# Mutations in a minibinder against a bacterial NUDIX hydrolase

The target was a bacterial NUDIX hydrolase: MGDAPTSAGGSAPSASTSSEGPWPPVTPRVTVDAILELVPGHVLLVERKNPPHGWALPGGFVDEGESLEDAVRREIDEETSLQITRVQQLHTYSGPDRDPRFATVTCVFIAAAHGEFHAGDDALSGRLFPMDALPSDVVFDHAQIIEDFRSGRYGISPGQIR

The starting minibinder had this sequence: SITNTDLSSKQQYKVMKIVIKIQAQELSAKELKKQVHKWEGKFKKAEDEGASKEEVEVLAVVVQFLRMILKTQRAEEVATGLAPANQ

Structure prediction before any mutation:
Amino acid sequence: MGDAPTSAGGSAPSASTSSEGPWPPVTPRVTVDAILELVPGHVLLVERKNPPHGWALPGGFVDEGESLEDAVRREIDEETSLQITRVQQLHTYSGPDRDPRFATVTCVFIAAAHGEFHAGDDALSGRLFPMDALPSDVVFDHAQIIEDFRSGRYGISPGQIR
Amino acid sequence: SITNTDLSSKQQYKVMKIVIKIQAQELSAKELKKQVHKWEGKFKKAEDEGASKEEVEVLAVVVQFLRMILKTQRAEEVATGLAPANQ
């Protein structure tokens, strides 16, 4: 009892299920997000309708029966009406505190897209921001994600996919 | 020297629709240069005719973005051997 991995950070509600959780095991939810550099040096952000409020990369949860790539194409179509033409994975972000709602893992894609932009029902608006002058209220870990892309941290930099 | 971040949400939406539609055509640098000249002409005409400040600002940012896209496309074509380095 003493030296086992404690539920040291756990609150009272989660202690009762920590060692005997349901089947299948509870895991972080999987999401996808897209960096769309629609103008050189600029990224598309959408204004979130639901908490947390602020600006975010367009994206969402992966549905059962979808690949990550299928999910990102669907989410971008739903949120922006744009059709992704090329995608490449940048990096998967899994910090345990990255999402204030609950544990999530996001696979981030760099994408090229075409079509006519229309903000979807789940977003209040969309705007292009310079990657080096993001608004102060970018939610989740998305500001760091955009900086990783801008700086080439994971081997893909602005202008490499069109 | 007005930039996209200076624009209202409505103005930015107009800029995005125009620029994304042009970018979706995947134009060559030569074709993009024609688009830049076309939109520069629209901007000058709007100024000359006394169009609203809001419309002139939208056109100014469209021209700025199209020039960025052209510069990038020219560099791409040099890098892939489609154009000489100092063209």

All structures and changes in binding described here were predicted by computer, and none was measured experimentally.

## Round 1: F to D at position 65

Changing F to D at position 65, in the binder's third helix, was predicted to diminish binding sharply. F65 had rested against the target's V39 and H42, and with aspartate there the binder could not be placed reliably. A short, charged side chain was probably a poor substitute for a ring covering this largely nonpolar patch. The starting design remained the parent sequence.

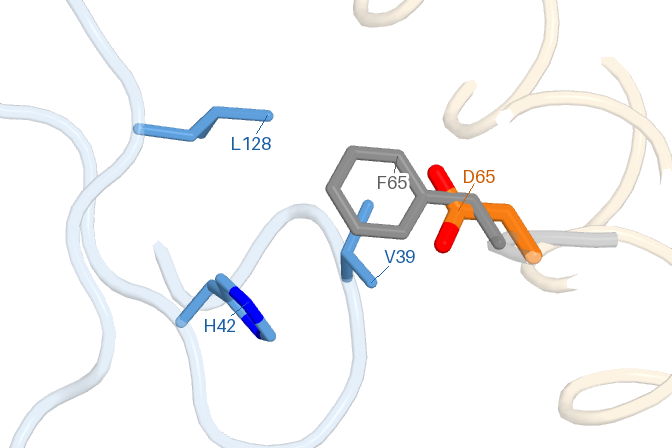
F to D at position 65, overlaid on the parent pose, with the old side chain gray, the new one orange and target residues V39, H42 and L128 blue. Only one of the repeated predictions is pictured each time, with dashes for its possible hydrogen bonds; a bond that most other predictions lack is treated as absent in the text.

## Round 2: I to Q at position 69

Predicted affinity decreased steeply with I to Q at position 69, one turn further along the same helix. I69 had only grazed the target's P40, yet the variant had no dependable binding mode. So light a contact hardly explained the loss, though isoleucine may also have supported the binder's own packing. The mutation was dropped.

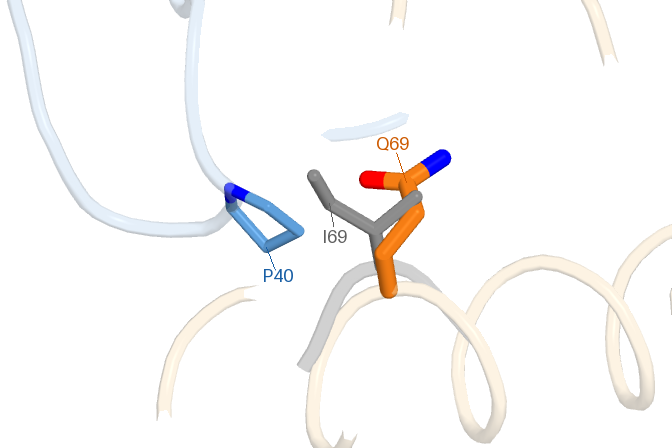
I to Q at position 69, overlaid on the parent pose beside target P40.

## Round 3: I to S at position 69

At the same site, I to S at position 69 also brought a large decrease in predicted affinity. Again no convincing complex emerged. Since both a long and a short polar residue had fared badly, the position near target P40 seemed to need hydrophobic character, and I69 stayed.

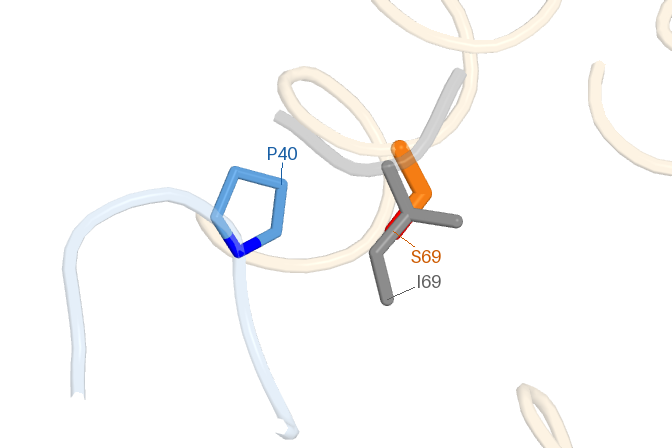
I to S at position 69, overlaid on the parent pose beside target P40.

## Round 4: L to R at position 7

The mutation L to R at position 7, in the binder's N-terminal loop, was predicted to diminish binding greatly and was discarded. The leucine had lain just within reach of the target's R127. Bringing another positive charge there may have caused repulsion, but the variant's placement was too uncertain to confirm this.

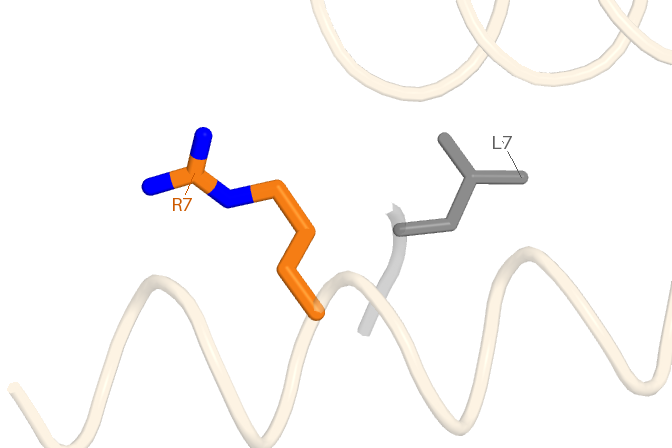
L to R at position 7, overlaid on the parent pose, with no target residue near enough to show.

## Round 5: T to W at position 72

With T to W at position 72, in the third helix, predicted affinity increased. Threonine had scarcely reached the target's P40. Tryptophan lay against E37, V39, P40, G159 and R162, and its backbone hydrogen-bonded to R162. The broad indole apparently bridged the target's P40 loop and C-terminal tail, outweighing a lost contact between binder M68 and target H42. W72 became part of the parent sequence.

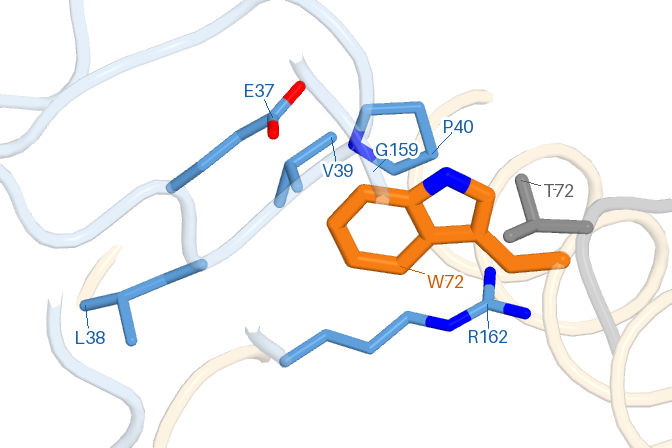
T to W at position 72, with target E37, L38, V39, P40, G159 and R162.

## Round 6: K to L at position 17

Substituting K to L at position 17, in the first helix, left predicted affinity about the same. Lysine had brushed the target's E116, F117 and H118, whereas leucine settled against F117. Elsewhere, binder Y13 gained contact with target A123, while binder A24 lost target H114. These small exchanges seemed to cancel, and the mutation was not kept.

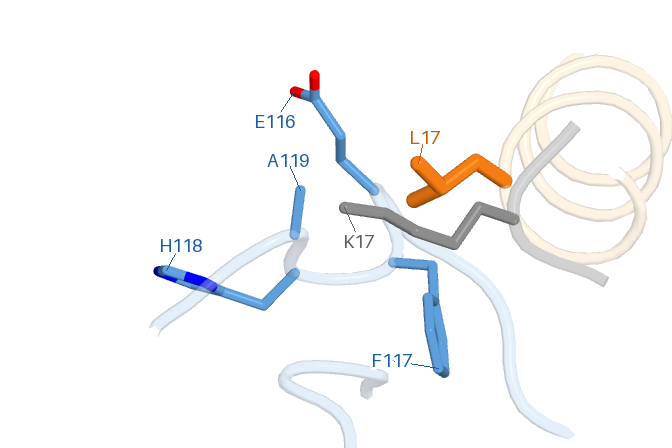
K to L at position 17, with target E116, F117, H118 and A119.

## Round 7: M to F at position 68

A large decrease in predicted affinity followed M to F at position 68, in the third helix. Methionine had fitted against the target's V39 and P40, but the phenylalanine variant found no well-defined position on the target. Both residues are hydrophobic, so shape was the likelier problem: a rigid ring may not fit where a flexible chain can. M68 was retained.

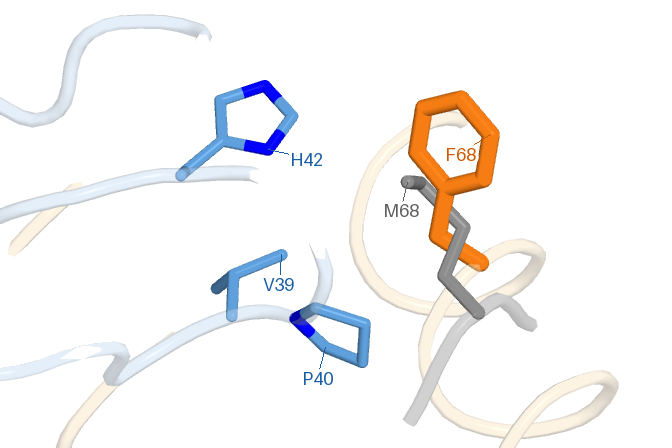
M to F at position 68, with target V39, P40 and H42.

## Round 8: K to N at position 17

Changing K to N at position 17 was predicted to boost binding strongly. In place of lysine's glancing contacts, asparagine sat against the target's E116 and F117 and hydrogen-bonded to the F117 backbone. Leucine had also removed the charge and contacted F117, without benefit, so the short amide's hydrogen bond was the likely difference.

Contacts near the binder's N-terminus shifted too. Its N4 gave up a hydrogen bond to the target's L128 backbone and met H42, while its Q12 left target R127 and bonded to that backbone. The binder's L7 backbone bonded to R127, and its T5 lost target P130. N17 was carried forward with W72.

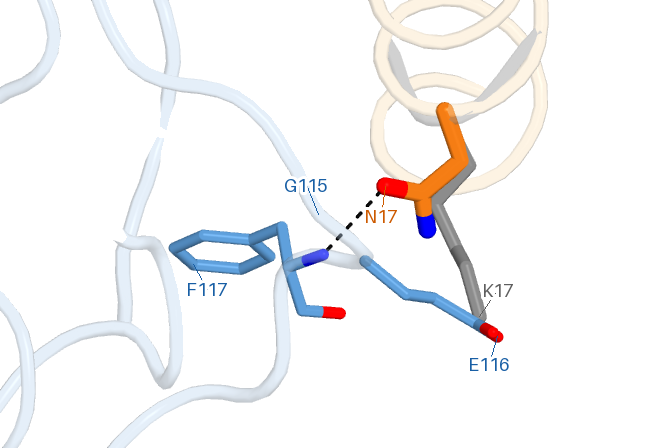
K to N at position 17, with the earlier binder overlaid on the new pose beside target G115, E116 and F117.

## Round 9: M to Q at position 16

Predicted affinity decreased markedly with M to Q at position 16, in the first helix. M16 had nestled against the target's F117 and L128, and no trustworthy arrangement was obtained for the variant. Glutamine is close to methionine in size, which suggested that its polarity was unwelcome between these hydrophobic residues. The parent sequence kept M16.

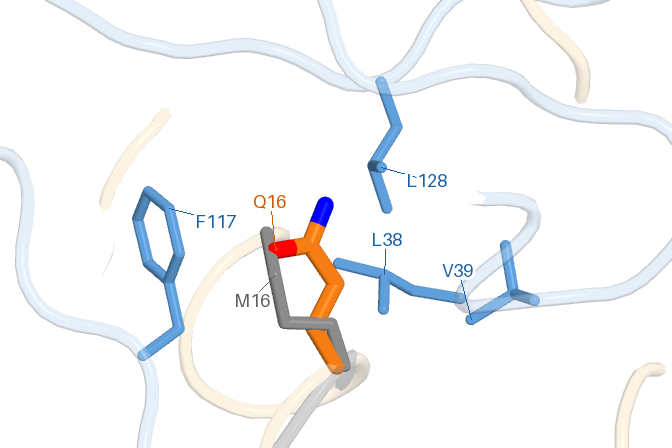
M to Q at position 16, overlaid on the parent pose with target L38, V39, F117 and L128.

## Round 10: S to L at position 9

Near the start of the first helix, S to L at position 9 made no appreciable difference to predicted affinity. Serine's hydrogen bond to the target's R127 gave way to leucine packing against the same residue. Hydrogen bonds from binder L7 to R127 and from binder Q12 to target L128 also disappeared. The added packing may have offset these losses, and S9 stayed.

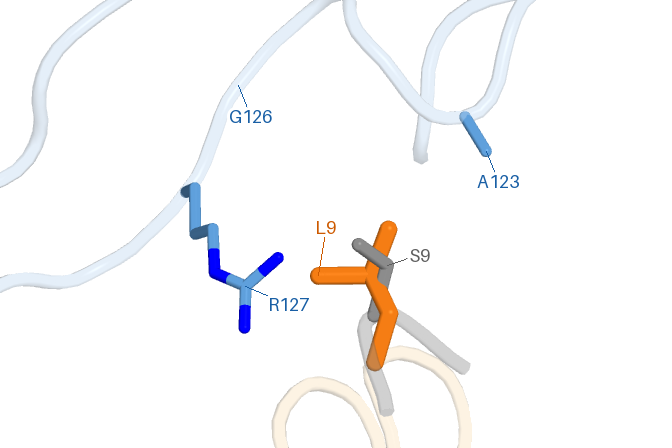
S to L at position 9, with target A123, G126 and R127.

## Round 11: N to F at position 4

The mutation N to F at position 4, in the N-terminal loop, was predicted to boost binding. Asparagine had contacted the target's H42, while phenylalanine covered both H42 and L128, plausibly burying more of these strand residues.

Binder Y13 also gained a hydrogen bond to the target's F117 backbone, and binder Q73 came against target R162. Hydrogen bonds from binder L7 and S9 to target R127, and from binder Q12 to target L128, were lost and appeared dispensable. F4 joined N17 and W72 in the parent sequence.

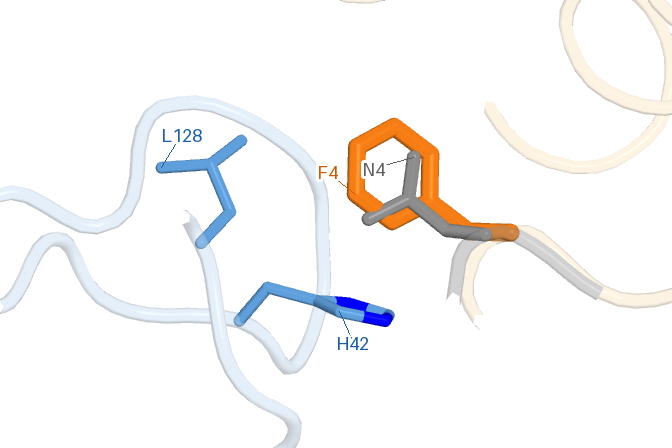
N to F at position 4, with target H42 and L128.

## Round 12: Y to H at position 13

Predicted affinity held steady with Y to H at position 13, in the first helix. Like tyrosine, histidine leaned on the target's F117 and hydrogen-bonded to its backbone. Either polar aromatic ring seemed able to do the job, and Y13 was left in place.

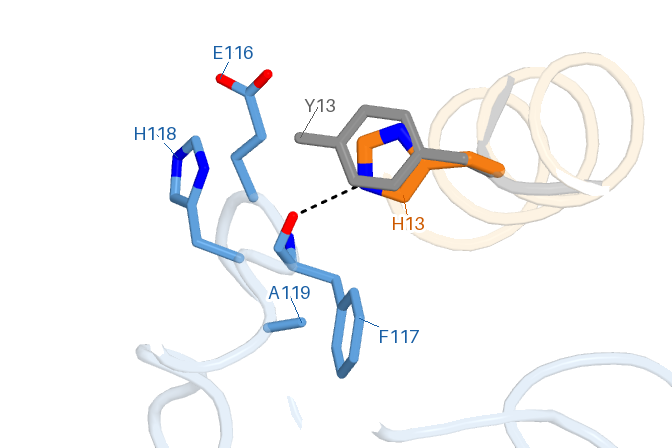
Y to H at position 13, with target E116, F117, H118 and A119.

## Round 13: Q to R at position 73

In the third helix, Q to R at position 73 was predicted to diminish binding. Glutamine had both touched and hydrogen-bonded to the target's R162, whereas arginine made no lasting target contact. The binder's neighbouring W72 also lost its hold on target P158 and R162, although binder Q23 gained a bond to the target's L38 backbone. Repulsion between the arginines may have unsettled the target's tail. The mutation was set aside.

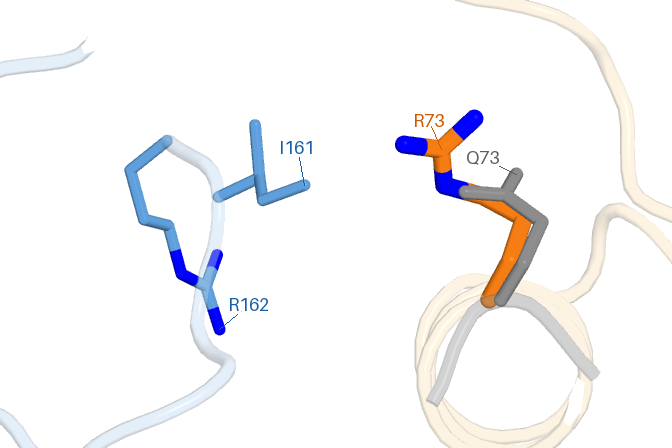
Q to R at position 73, with target I161 and R162.

## Round 14: I to Y at position 20

With I to Y at position 20, in the first helix, predicted affinity decreased sharply. Isoleucine had sat among the target's L38, L82 and H114. Tyrosine kept only H114, to which it also hydrogen-bonded.

The bond from binder N17 to target F117 was lost, as were the contacts of binder V19 and A24 with target V39 and H114, respectively. Binder F4 and M16 newly reached V39, evidently without compensating. The ring was probably too large for the site and displaced the helix, so I20 remained.

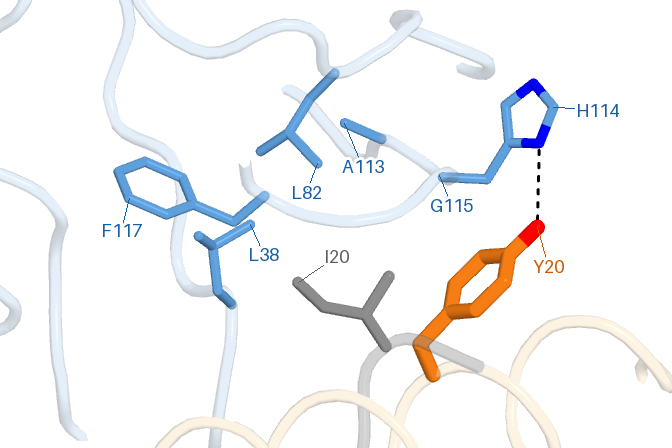
I to Y at position 20, with target L38, L82, A113, H114, G115 and F117.

## Round 15: S to N at position 28

Changing S to N at position 28, in the loop after the first helix, left predicted affinity essentially unchanged. Neither residue engaged the target consistently, as might be expected outside the binding surface. The parent sequence stood.

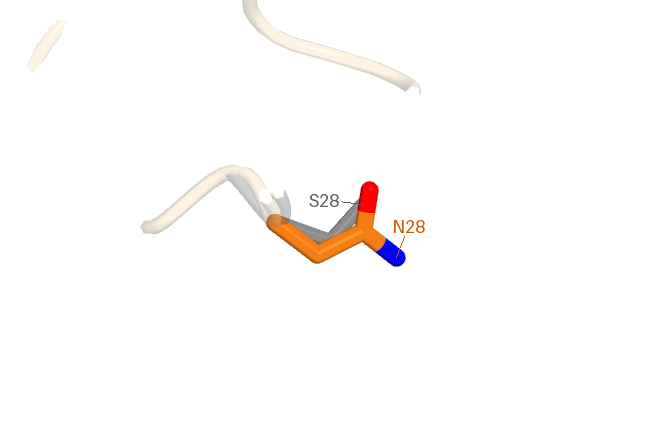
S to N at position 28, with no target residue near enough to show.

## Round 16: Q to S at position 73

Little changed in predicted affinity with Q to S at position 73. Serine only skimmed the target's R162, giving up glutamine's hydrogen bond and packing. Those contacts therefore seemed to contribute little, and arginine's earlier penalty more likely came from its charge or bulk. Q73 was retained.

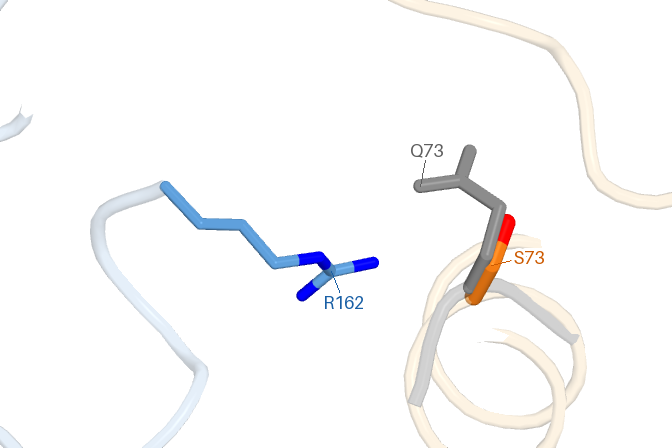
Q to S at position 73, with target R162.

## Round 17: E to R at position 26

The charge reversal E to R at position 26, in the loop after the first helix, was roughly neutral for predicted affinity. Glutamate had rested on the target's H114. Arginine instead hydrogen-bonded to the backbone of target R162 but came near the positive charge of target R86. Bond and repulsion may have balanced, and the mutation was not adopted.

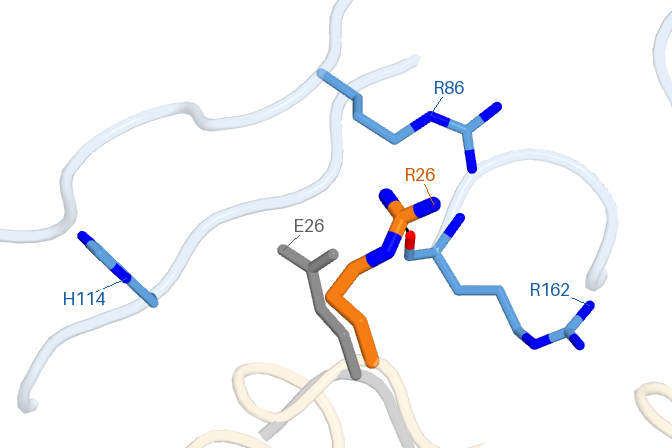
E to R at position 26, with target R86, H114 and R162.

## Round 18: M to E at position 16

The mutation M to E at position 16 was predicted to diminish binding severely. In this parent sequence, methionine contacted the target's L38, F117 and L128, while the glutamate variant could not be positioned with any certainty. As with glutamine, burying a polar group in this hydrophobic patch was probably costly, here with a charge as well. M16 stayed.

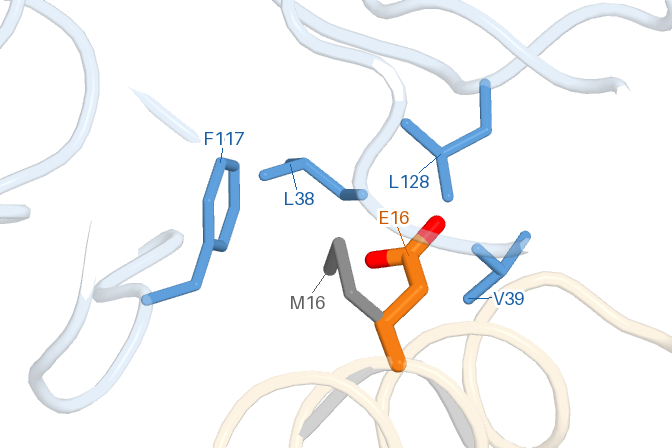
M to E at position 16, overlaid on the parent pose with target L38, V39, F117 and L128.

## The resulting design and what the predictions favored

The best design carried N to F at position 4, K to N at position 17 and T to W at position 72, which together greatly increased predicted affinity over the start.

Its sequence was: SITFTDLSSKQQYKVMNIVIKIQAQELSAKELKKQVHKWEGKFKKAEDEGASKEEVEVLAVVVQFLRMILKWQRAEEVATGLAPANQ

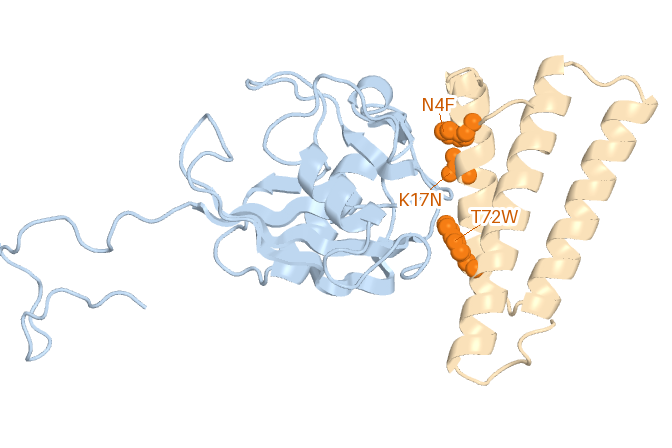
The final complex, with the target pale blue, the binder pale orange and the changed side chains F4, N17 and W72 as orange spheres.

The predictions favored a binder that gripped the target's L38 to P40 loop with well-fitted hydrophobic side chains. On the first helix, these were M16, against target L38, F117 and L128, and I20, against L38, L82 and H114. On the third, they were an aromatic F65, a flexible M68 and an aliphatic I69 around target P40. Large aromatics extended this core, with W72 reaching the target's tail and F4 covering its H42 and L128. Beside the core, the target's F117 backbone favored hydrogen-bonding partners: asparagine at binder position 17, and tyrosine or histidine at 13.

Binder positions 9, 26 and 28 tolerated the mutations tried, and 73 accepted serine. The predictions argued against polar or charged residues at 16, 65 and 69, bulky rings at 20 and 68, and arginine at 7 or 73, near the target's own R127 and R162.